User: The target is a DUF4326 domain-containing protein, possibly just one domain of it, and the binder is a nanobody.

Target sequence: MIGRILNKHKDNITQDAVYIGRGSSWGNPFVIGKDGTRAEVVQKYYEWILQNEKLLSRLDELKGKDLVCFCSPQLCHGDVLLDLIYQ

Starting nanobody: QVQLVETGGGLVQTGGSLRLSCKASGRTLSDYTVGWFRQAPGKERDFVAKIFVAIGRTTYADSVKGRFTISRDNASNMVYLLMNNLKPEDTAVYYCAAVLRIRGAGLLEEYVDYWGQGTQVTVSS

Folding the sequences together gives this model.
Amino acid sequence: MIGRILNKHKDNITQDAVYIGRGSSWGNPFVIGKDGTRAEVVQKYYEWILQNEKLLSRLDELKGKDLVCFCSPQLCHGDVLLDLIYQ
Amino acid sequence: QVQLVETGGGLVQTGGSLRLSCKASGRTLSDYTVGWFRQAPGKERDFVAKIFVAIGRTTYADSVKGRFTISRDNASNMVYLLMNNLKPEDTAVYYCAAVLRIRGAGLLEEYVDYWGQGTQVTVSS
Repeated sequence: MIGRILNKHKDNITQDAVYIGRGSSWGNPFVIGKDGTRAEVVQKYYEWILQNEKLLSRLDELKGKDLVCFCSPQLCHGDVLLDLIYQ
Repeated sequence: QVQLVETGGGLVQTGGSLRLSCKASGRTLSDYTVGWFRQAPGKERDFVAKIFVAIGRTTYADSVKGRFTISRDNASNMVYLLMNNLKPEDTAVYYCAAVLRIRGAGLLEEYVDYWGQGTQVTVSS
């Protein structure tokens, strides 16, 4: 089963969905505008998480679960997490 | 609705090169992970390469790593597969495939949203 990215304000949230937005371990530390365009910030998140062995070792926690943020359907760090989980 | 059309297949000698193209119509490929699969006669369809189009991140099967290069041109809504140092075992029908990024940025065959019709690559010894 593949998880999706859900928007907390727009979608029905599944029971075991995992919050990946601000305040969670999975949150993107890079800010659109300050750190680049949306695409550049997502690229920076990708590079950043690949150096974060603690988070990479926890990716199995997300497998098969929907991921919740405020950013979907726009490109966001949730797309990076899905790419890494389901490569 | 997205349509994917592959071009660039053909007959080539061992050691040669080809470039496959995948052109999309309908929607921008930036919303997708796009890649290539191949199927030799009597074999299962195998993953070749993928690109996370929005940011350009690429992944390759071990059998083609170092020889094949996947790339994108977002302006033309195209994805390319440059195949260098071709071998007879690379002979197959090559398929372009796309999966919507918010479903999963991976390119798992069972979750592919759109397939191209395929293009034949034949590598002679």

What is the site like?

Advisor: It combines helices and loops. The target offers hydrophobic side chains, including Ile2, Val42, Tyr46, Leu75, Leu82 and Tyr86, and the acidic Asp79 and Asp83 on one helix. The nanobody approaches with its CDR2 and CDR3 loops, and its residues are numbered sequentially, not by an antibody scheme. All structures and binding effects here are computed, and none is measured.

User: What does Arg57Gln + Arg103Pro do to the starting nanobody?

Advisor: The binder's Arg57, in CDR2, rests against the target's Tyr46, while Arg103, in CDR3, grazes Ile2 and Gly3. Predicted binding is reduced, and the variant has no reliable pose. Glutamine may cover Tyr46 less well, or proline may restrict the loop, but the effects cannot be separated.

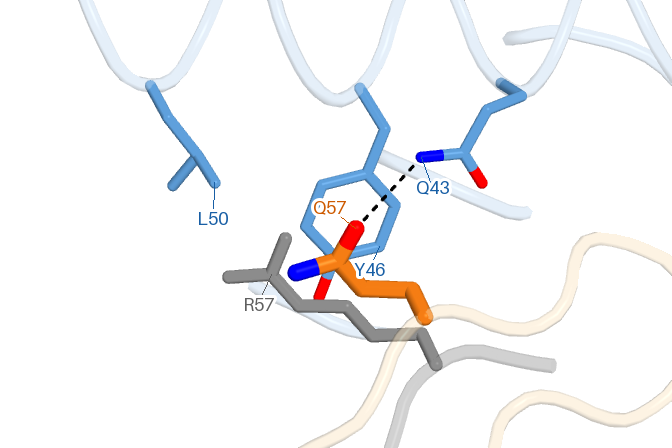
Arg57Gln near the target's Gln43, Tyr46 and Leu50, with the old side chain gray, the new one orange and target residues blue. The close-ups each come from a single predicted structure, whose polar contacts are dashed; some don't hold up in repeat predictions, and the text doesn't count them.

User: And Arg57Trp alone?

Advisor: This again replaces the arginine lying on Tyr46, and it is predicted to be tolerated. Tryptophan packs against the target's Tyr46, Glu47 and Leu50. The binder's Ile55 trades Tyr46 for Ala39, and its Leu108 reaches Tyr86. The broad ring seems to stand in for arginine without a net gain, so the starting design stays.

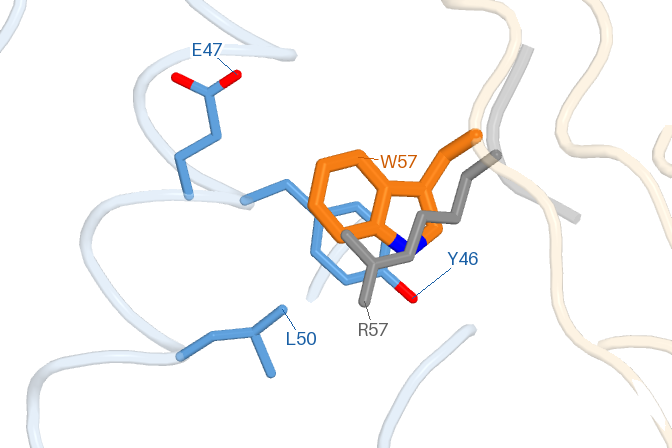
Arg57Trp beside the target's Tyr46, Glu47 and Leu50.

User: What about Phe52Glu?

Advisor: Phe52, in CDR2, lies across the target's Leu75, Asp79 and Asp83. Predicted affinity is far lower, and no dependable pose emerges. Glutamate probably gives up the ring's packing while bringing a negative charge close to the aspartates.

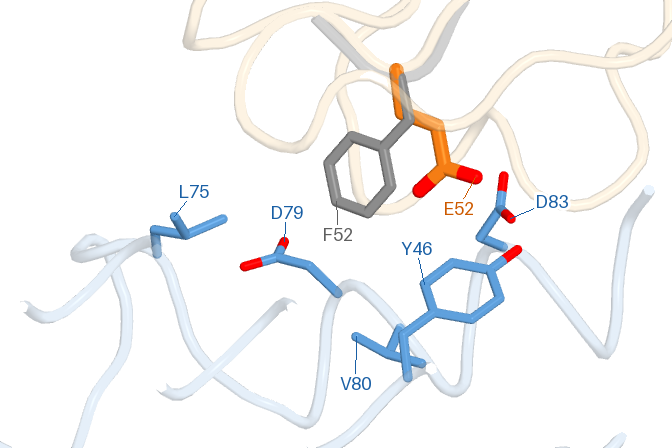
Phe52Glu laid onto the earlier pose, with the target's Leu75, Asp79, Val80 and Asp83.

User: How does Arg103Val fare?

Advisor: Arg103 has only glancing contact with the target's Ile2 and Gly3. The variant is expected to be a stronger binder and becomes the best design so far. Valine only brushes Ile2, but the pose shifts: the binder's Arg101 gains packing on Ile5 and a hydrogen bond to Ser72, and its Ala54 moves from Leu75 to Ala39. Removing a long, charged side chain may let the loop settle differently.

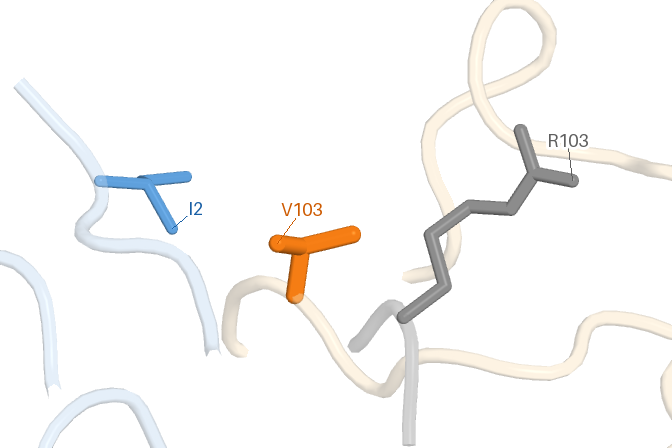
Arg103Val near the target's Ile2, with the old binder laid onto the new pose.

User: With Val103 kept, what does Leu100Glu + Arg101Tyr do?

Advisor: In CDR3, Leu100 skims the target's Pro73 and Asp79. Arg101 packs on Ile5 and Pro73, hydrogen-bonds to Ser72 and forms a salt bridge with Asp79. The pair is predicted to be severely damaging, leaving no trustworthy pose. Losing the salt bridge and adding an acid near Asp79 could both contribute.

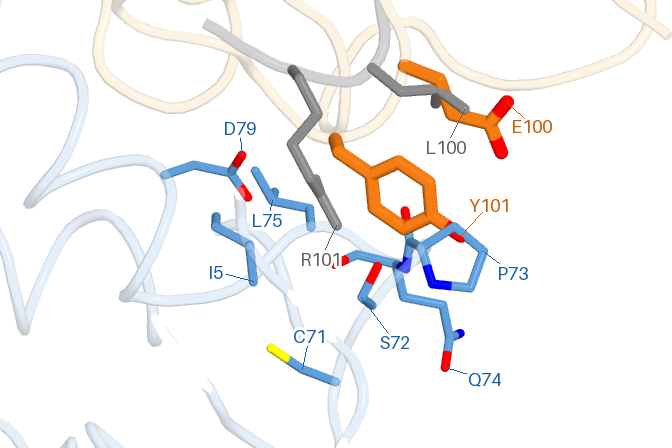
Leu100Glu + Arg101Tyr laid onto the earlier pose, with the target's Ile5, Ser72, Pro73 and Asp79.

User: What happens with Phe52Leu + Ala105Thr?

Advisor: Phe52 now covers the target's Leu75, Asp79, Val80 and Asp83, while Ala105, in CDR3, just reaches Tyr86 and Gln87. Predicted binding is greatly reduced, and the model cannot place the variant with confidence. Leucine is hydrophobic but may not replace a flat ring here, although threonine could share the blame.

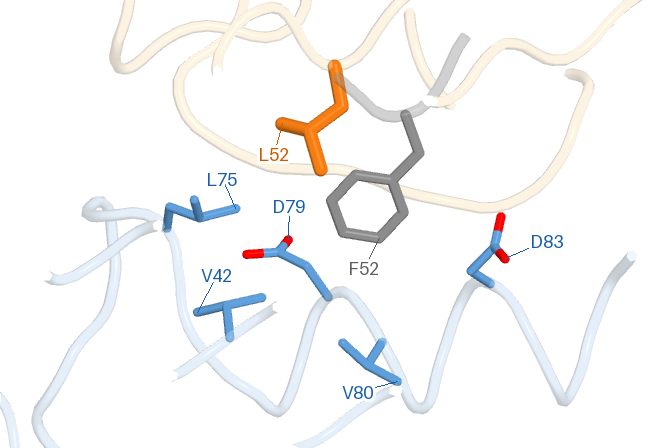
Phe52Leu among the target's Val42, Leu75, Asp79, Val80 and Asp83.

User: And Val103Met + Ala105Asn?

Advisor: Both residues touch the target lightly, Val103 at Ile2 and Ala105 at Tyr86 and Gln87. Predicted binding is essentially unchanged. Methionine still only grazes Ile2 and asparagine only Tyr86, which probably explains the lack of effect. Neither is carried forward.

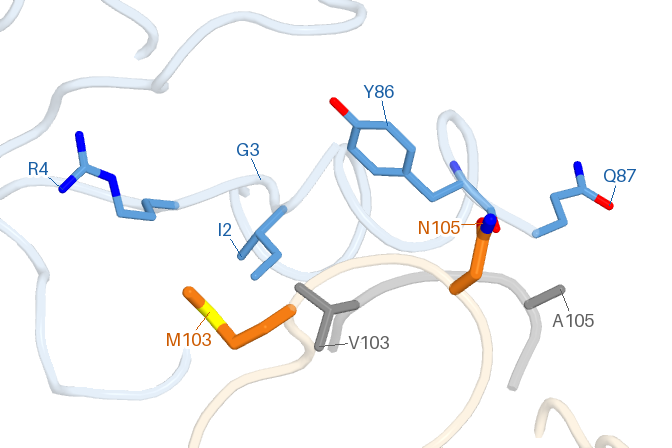
Val103Met + Ala105Asn near the target's Ile2, Tyr86 and Gln87.

User: What does Ile102Ser do?

Advisor: Ile102, in CDR3, brushes the target's Asp79, Leu82 and Asp83. The substitution is predicted to be advantageous and joins Val103 in the best design so far. Serine makes no lasting target contact, but the binder's Val103 now packs against Leu82 and Tyr86, while Arg57 loses its packing on Asp83. A smaller residue may give its neighbor room to reach that hydrophobic patch.

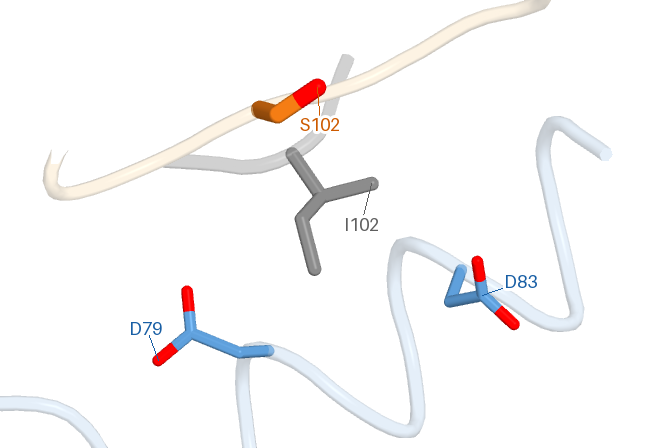
Ile102Ser near the target's Asp79 and Asp83.

User: What about Arg57Phe + Arg101Tyr?

Advisor: Arg57 now lies against the target's Tyr46 and Gln87 and forms a salt bridge with Asp83. Arg101 pairs with Asp79, packs on Ile5 and hydrogen-bonds to Ser72 and the Gln74 backbone. The variant is expected to be a much weaker binder, with no credible pose. Neutral rings cannot make either salt bridge, which is a likely cause.

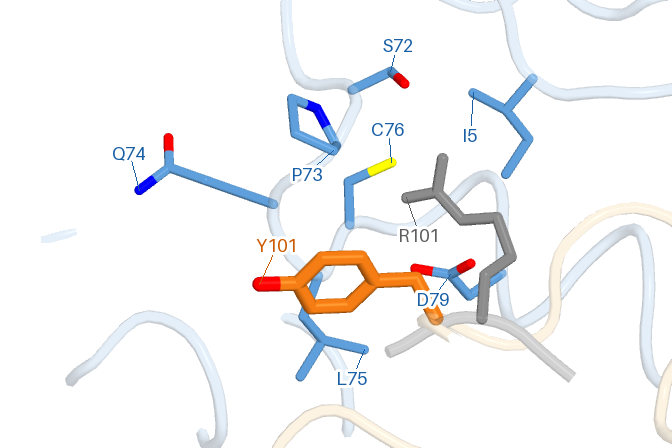
Arg101Tyr with the target's Ile5, Ser72, Gln74 and Asp79.

User: How about Gly104Leu + Ala105Gln?

Advisor: Gly104 lightly touches the target's Tyr86, and Ala105 has no persistent contact at this stage. Predicted affinity is lower. Leucine merely grazes Ile2 and glutamine Gln87, while the binder's Val103 loses its packing on Tyr86. The added bulk may disturb this stretch of CDR3.

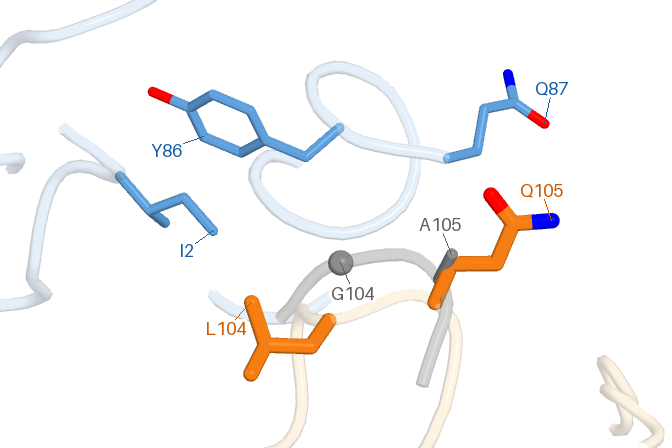
Gly104Leu + Ala105Gln near the target's Ile2, Tyr86 and Gln87.

User: And Val103Ile + Gly104Ser?

Advisor: Val103 sits against the target's Ile2, Leu82 and Tyr86, with Gly104 at the edge of Tyr86. Predicted binding is sharply reduced. Serine packs on Asp83 and Tyr86, but isoleucine keeps only Ile2. The loop may need glycine's flexibility or small size to seat residue 103, though neither substitution is tested alone.

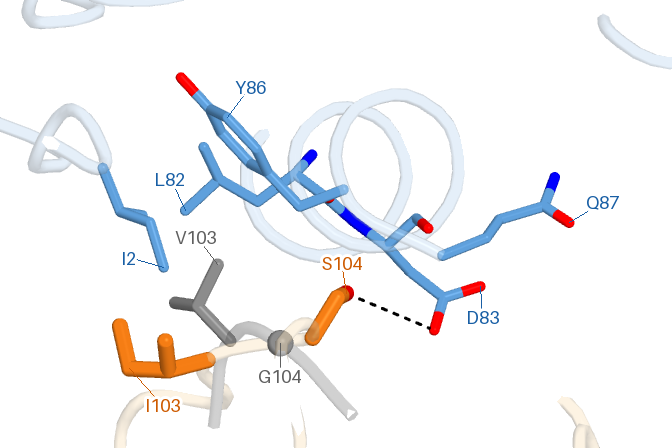
Val103Ile + Gly104Ser with the target's Ile2, Leu82, Asp83 and Tyr86.

User: What comes of Arg101Tyr + Val103Ser?

Advisor: Arg101 holds the target's Asp79, Ile5, Ser72 and Gln74 backbone, and Val103 covers Ile2, Leu82 and Tyr86. Replacing both is predicted to be highly damaging, and no reliable pose is found. The variant probably sacrifices a charge pair and hydrophobic packing together.

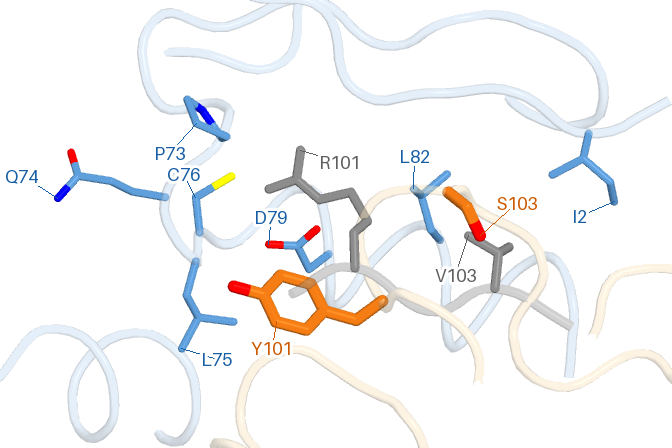
Arg101Tyr + Val103Ser near the target's Ile2, Gln74, Asp79 and Leu82.

User: What does Ser30Asp + Leu100Ile do?

Advisor: Ser30, in CDR1, skims the target's Ala39 and Leu75, and Leu100 packs on Pro73. Predicted binding is improved, so both substitutions enter the best design so far. Aspartate keeps the same faint contacts, while isoleucine packs on Gln74 and Leu75. The binder's Arg57 regains packing on Asp83, though Ile55 loses Val42 and Gln43. Isoleucine's earlier branching may suit this target loop, but the credit cannot be divided.

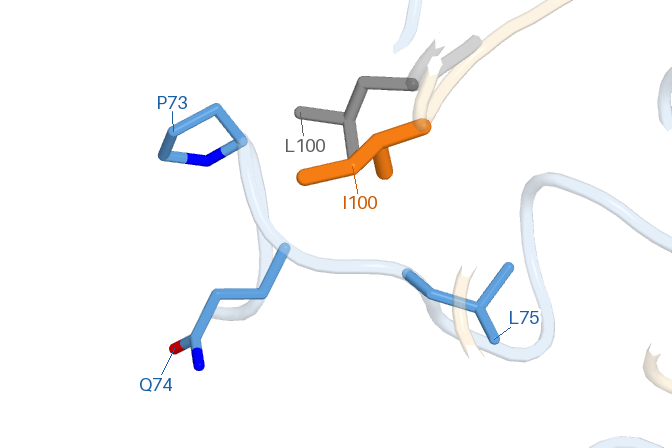
Leu100Ile beside the target's Pro73, Gln74 and Leu75.

User: What about Arg57Phe by itself?

Advisor: Here Arg57 hydrogen-bonds to the target's Tyr46 and meets Asp83 through packing and a salt bridge. Predicted affinity is much lower, with no dependable pose. Phenylalanine can make neither polar interaction. Tryptophan was tolerated earlier, perhaps because it is larger, or because Arg57 had no salt bridge to lose in the starting design.

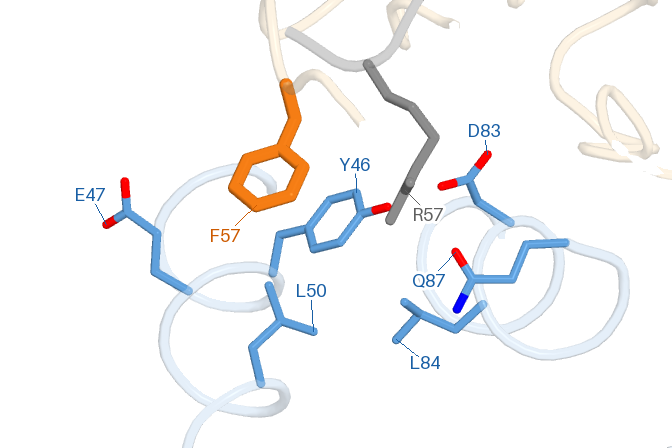
Arg57Phe near the target's Tyr46, Asp83 and Gln87.

User: And Val99Gly + Val103Phe?

Advisor: Val99, in CDR3, has no regular target contact, while Val103 packs on Ile2, Leu82 and Tyr86. The variant is expected to be a stronger binder and is the new best design so far. Gly99 stays clear of the target, and Phe103 covers the same patch as valine. The binder's Ala105 gains a backbone hydrogen bond with Tyr86, and Ile55 regains Val42. Arg57 swaps its hydrogen bond to Tyr46 for packing, and Arg101 loses its bond to Ser72. The ring may fill the patch better, or glycine may relax the loop, or both.

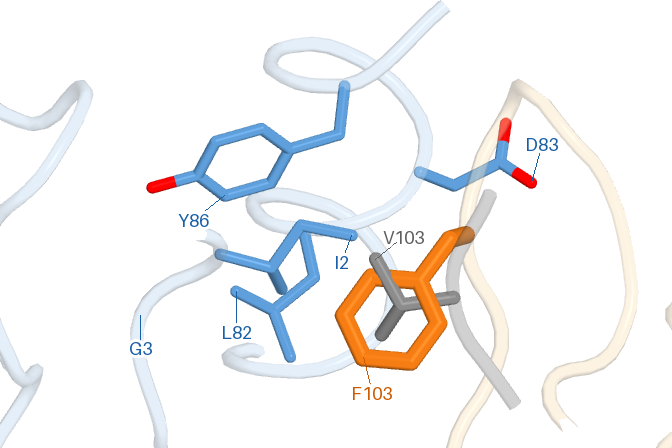
Val103Phe with the target's Ile2, Leu82 and Tyr86.

User: How does Arg101Ile fare?

Advisor: Arg101 packs on the target's Ile5, hydrogen-bonds to the backbone of Pro73 and Gln74, and pairs with Asp79. The substitution is predicted to be very damaging, and the pose becomes uncertain. Isoleucine lacks arginine's reach, charge and side-chain hydrogen bond donors. This isolates the position and suggests that losing Arg101 also hurt the tyrosine variants.

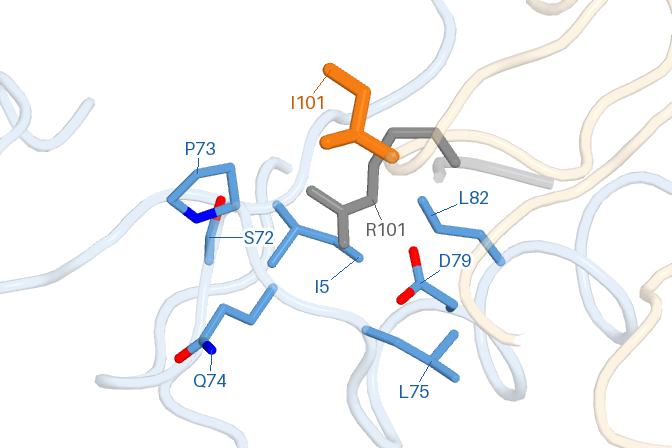
Arg101Ile near the target's Ile5, Pro73, Gln74 and Asp79.

User: What about Ile100Leu, which restores the original residue?

Advisor: Ile100 rests on the target's Leu75. With leucine back, predicted binding is greatly reduced. It only skims Pro73 and Asp79, the binder's Asp31 loses its packing on Arg38, and Ala105 loses its backbone bond with Tyr86. The two side chains are isomers, so shape seems to matter, at least in the loop as it now stands.

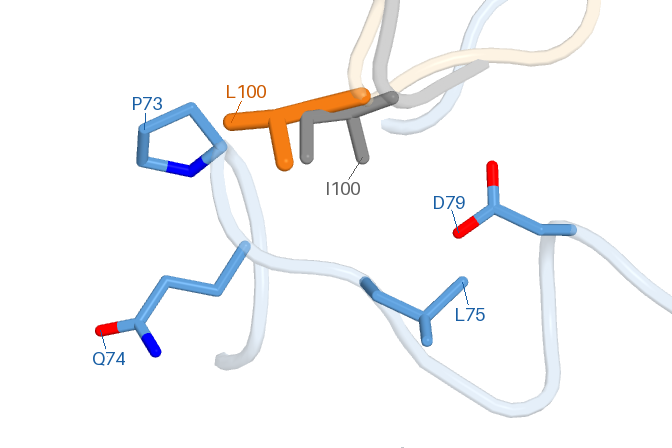
Ile100Leu near the target's Pro73, Gln74, Leu75 and Asp79.

User: And Lys50His + Ile100Trp?

Advisor: Lys50, in CDR2, forms a salt bridge with the target's Asp83, and Ile100 contacts Leu75. Predicted affinity is far lower. Histidine makes no sustained contact, and tryptophan lies on Pro73 and Gln74 instead of Leu75. Histidine is shorter than lysine and mostly neutral, so the lost bridge may matter, as may the altered packing.

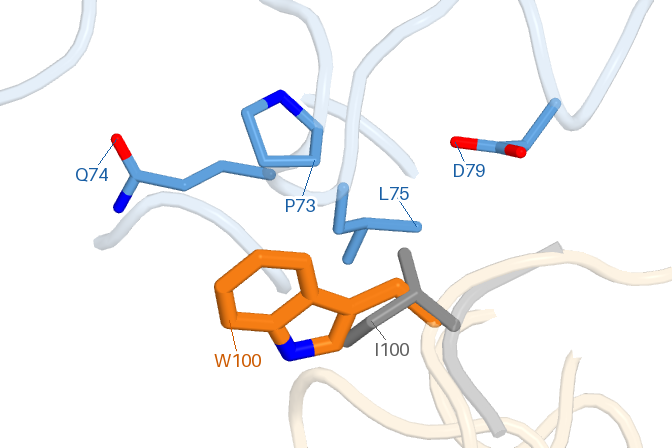
Ile100Trp beside the target's Pro73, Gln74, Leu75 and Asp79.

User: What does Phe103Lys do?

Advisor: Phe103 packs against the target's Ile2, Leu82 and Tyr86. The variant is expected to be a far weaker binder. Lysine only brushes Gly3 and Arg4, and the pose shifts: the binder's Asp31 loses Arg38 and Leu75, and Ala54 slips from Ala39 to Leu75. A positive charge seems poorly suited to this hydrophobic patch near Arg4, consistent with the earlier gain from replacing Arg103.

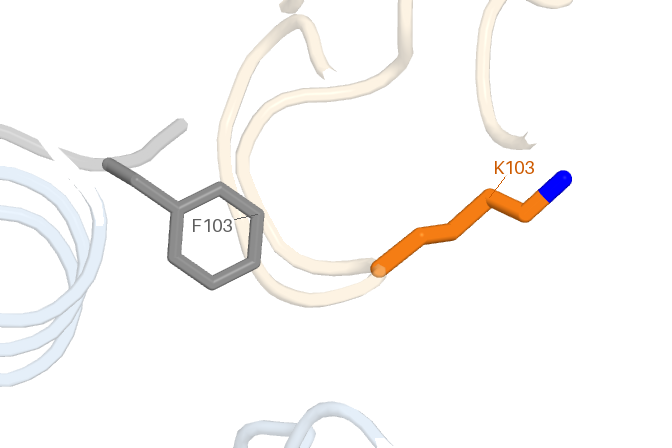
Phe103Lys, with the old binder laid onto the new pose and no target residue close enough to draw.

User: Which design is best overall?

Advisor: It is the one carrying Ser30Asp + Val99Gly + Leu100Ile + Ile102Ser + Arg103Phe. Its predicted binding is greatly improved over the start, and its interface is modelled with confidence.

Final sequence: QVQLVETGGGLVQTGGSLRLSCKASGRTLDDYTVGWFRQAPGKERDFVAKIFVAIGRTTYADSVKGRFTISRDNASNMVYLLMNNLKPEDTAVYYCAAGIRSFGAGLLEEYVDYWGQGTQVTVSS

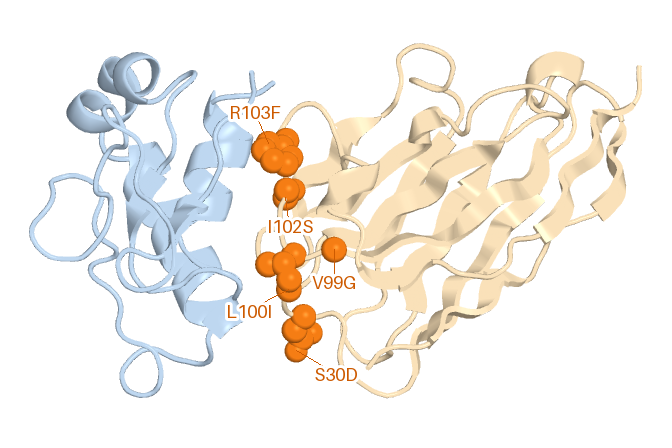
The final complex, with the target pale blue, the binder pale orange and side chains that differ from the start as orange spheres.

User: What does this target want from a binder?

Advisor: The predictions favor long, positive side chains facing its aspartates. The binder's Arg101 pairs with Asp79 and bonds to the nearby loop backbone, while Lys50 and Arg57 pair with Asp83, though Lys50 is never replaced alone.

Around these, they favor well-fitted hydrophobic groups: Phe52 over the target's Leu75 and Val80, isoleucine at binder position 100 against Leu75, and an uncharged, hydrophobic residue at 103, here phenylalanine, on Ile2, Leu82 and Tyr86. The binder's Ala54 and Ile55, both untested, cover the helix bearing Val42. Small residues appear to suit CDR3 nearby, with serine at 102 and, less certainly, glycine at 104, whose backbone bonds to the target's Asp83 and Tyr86.

The predictions argue against an acid at binder position 52, leucine at 100 in the final loop, a positive charge at 103, and giving up Arg101 or a salt-bridged Arg57.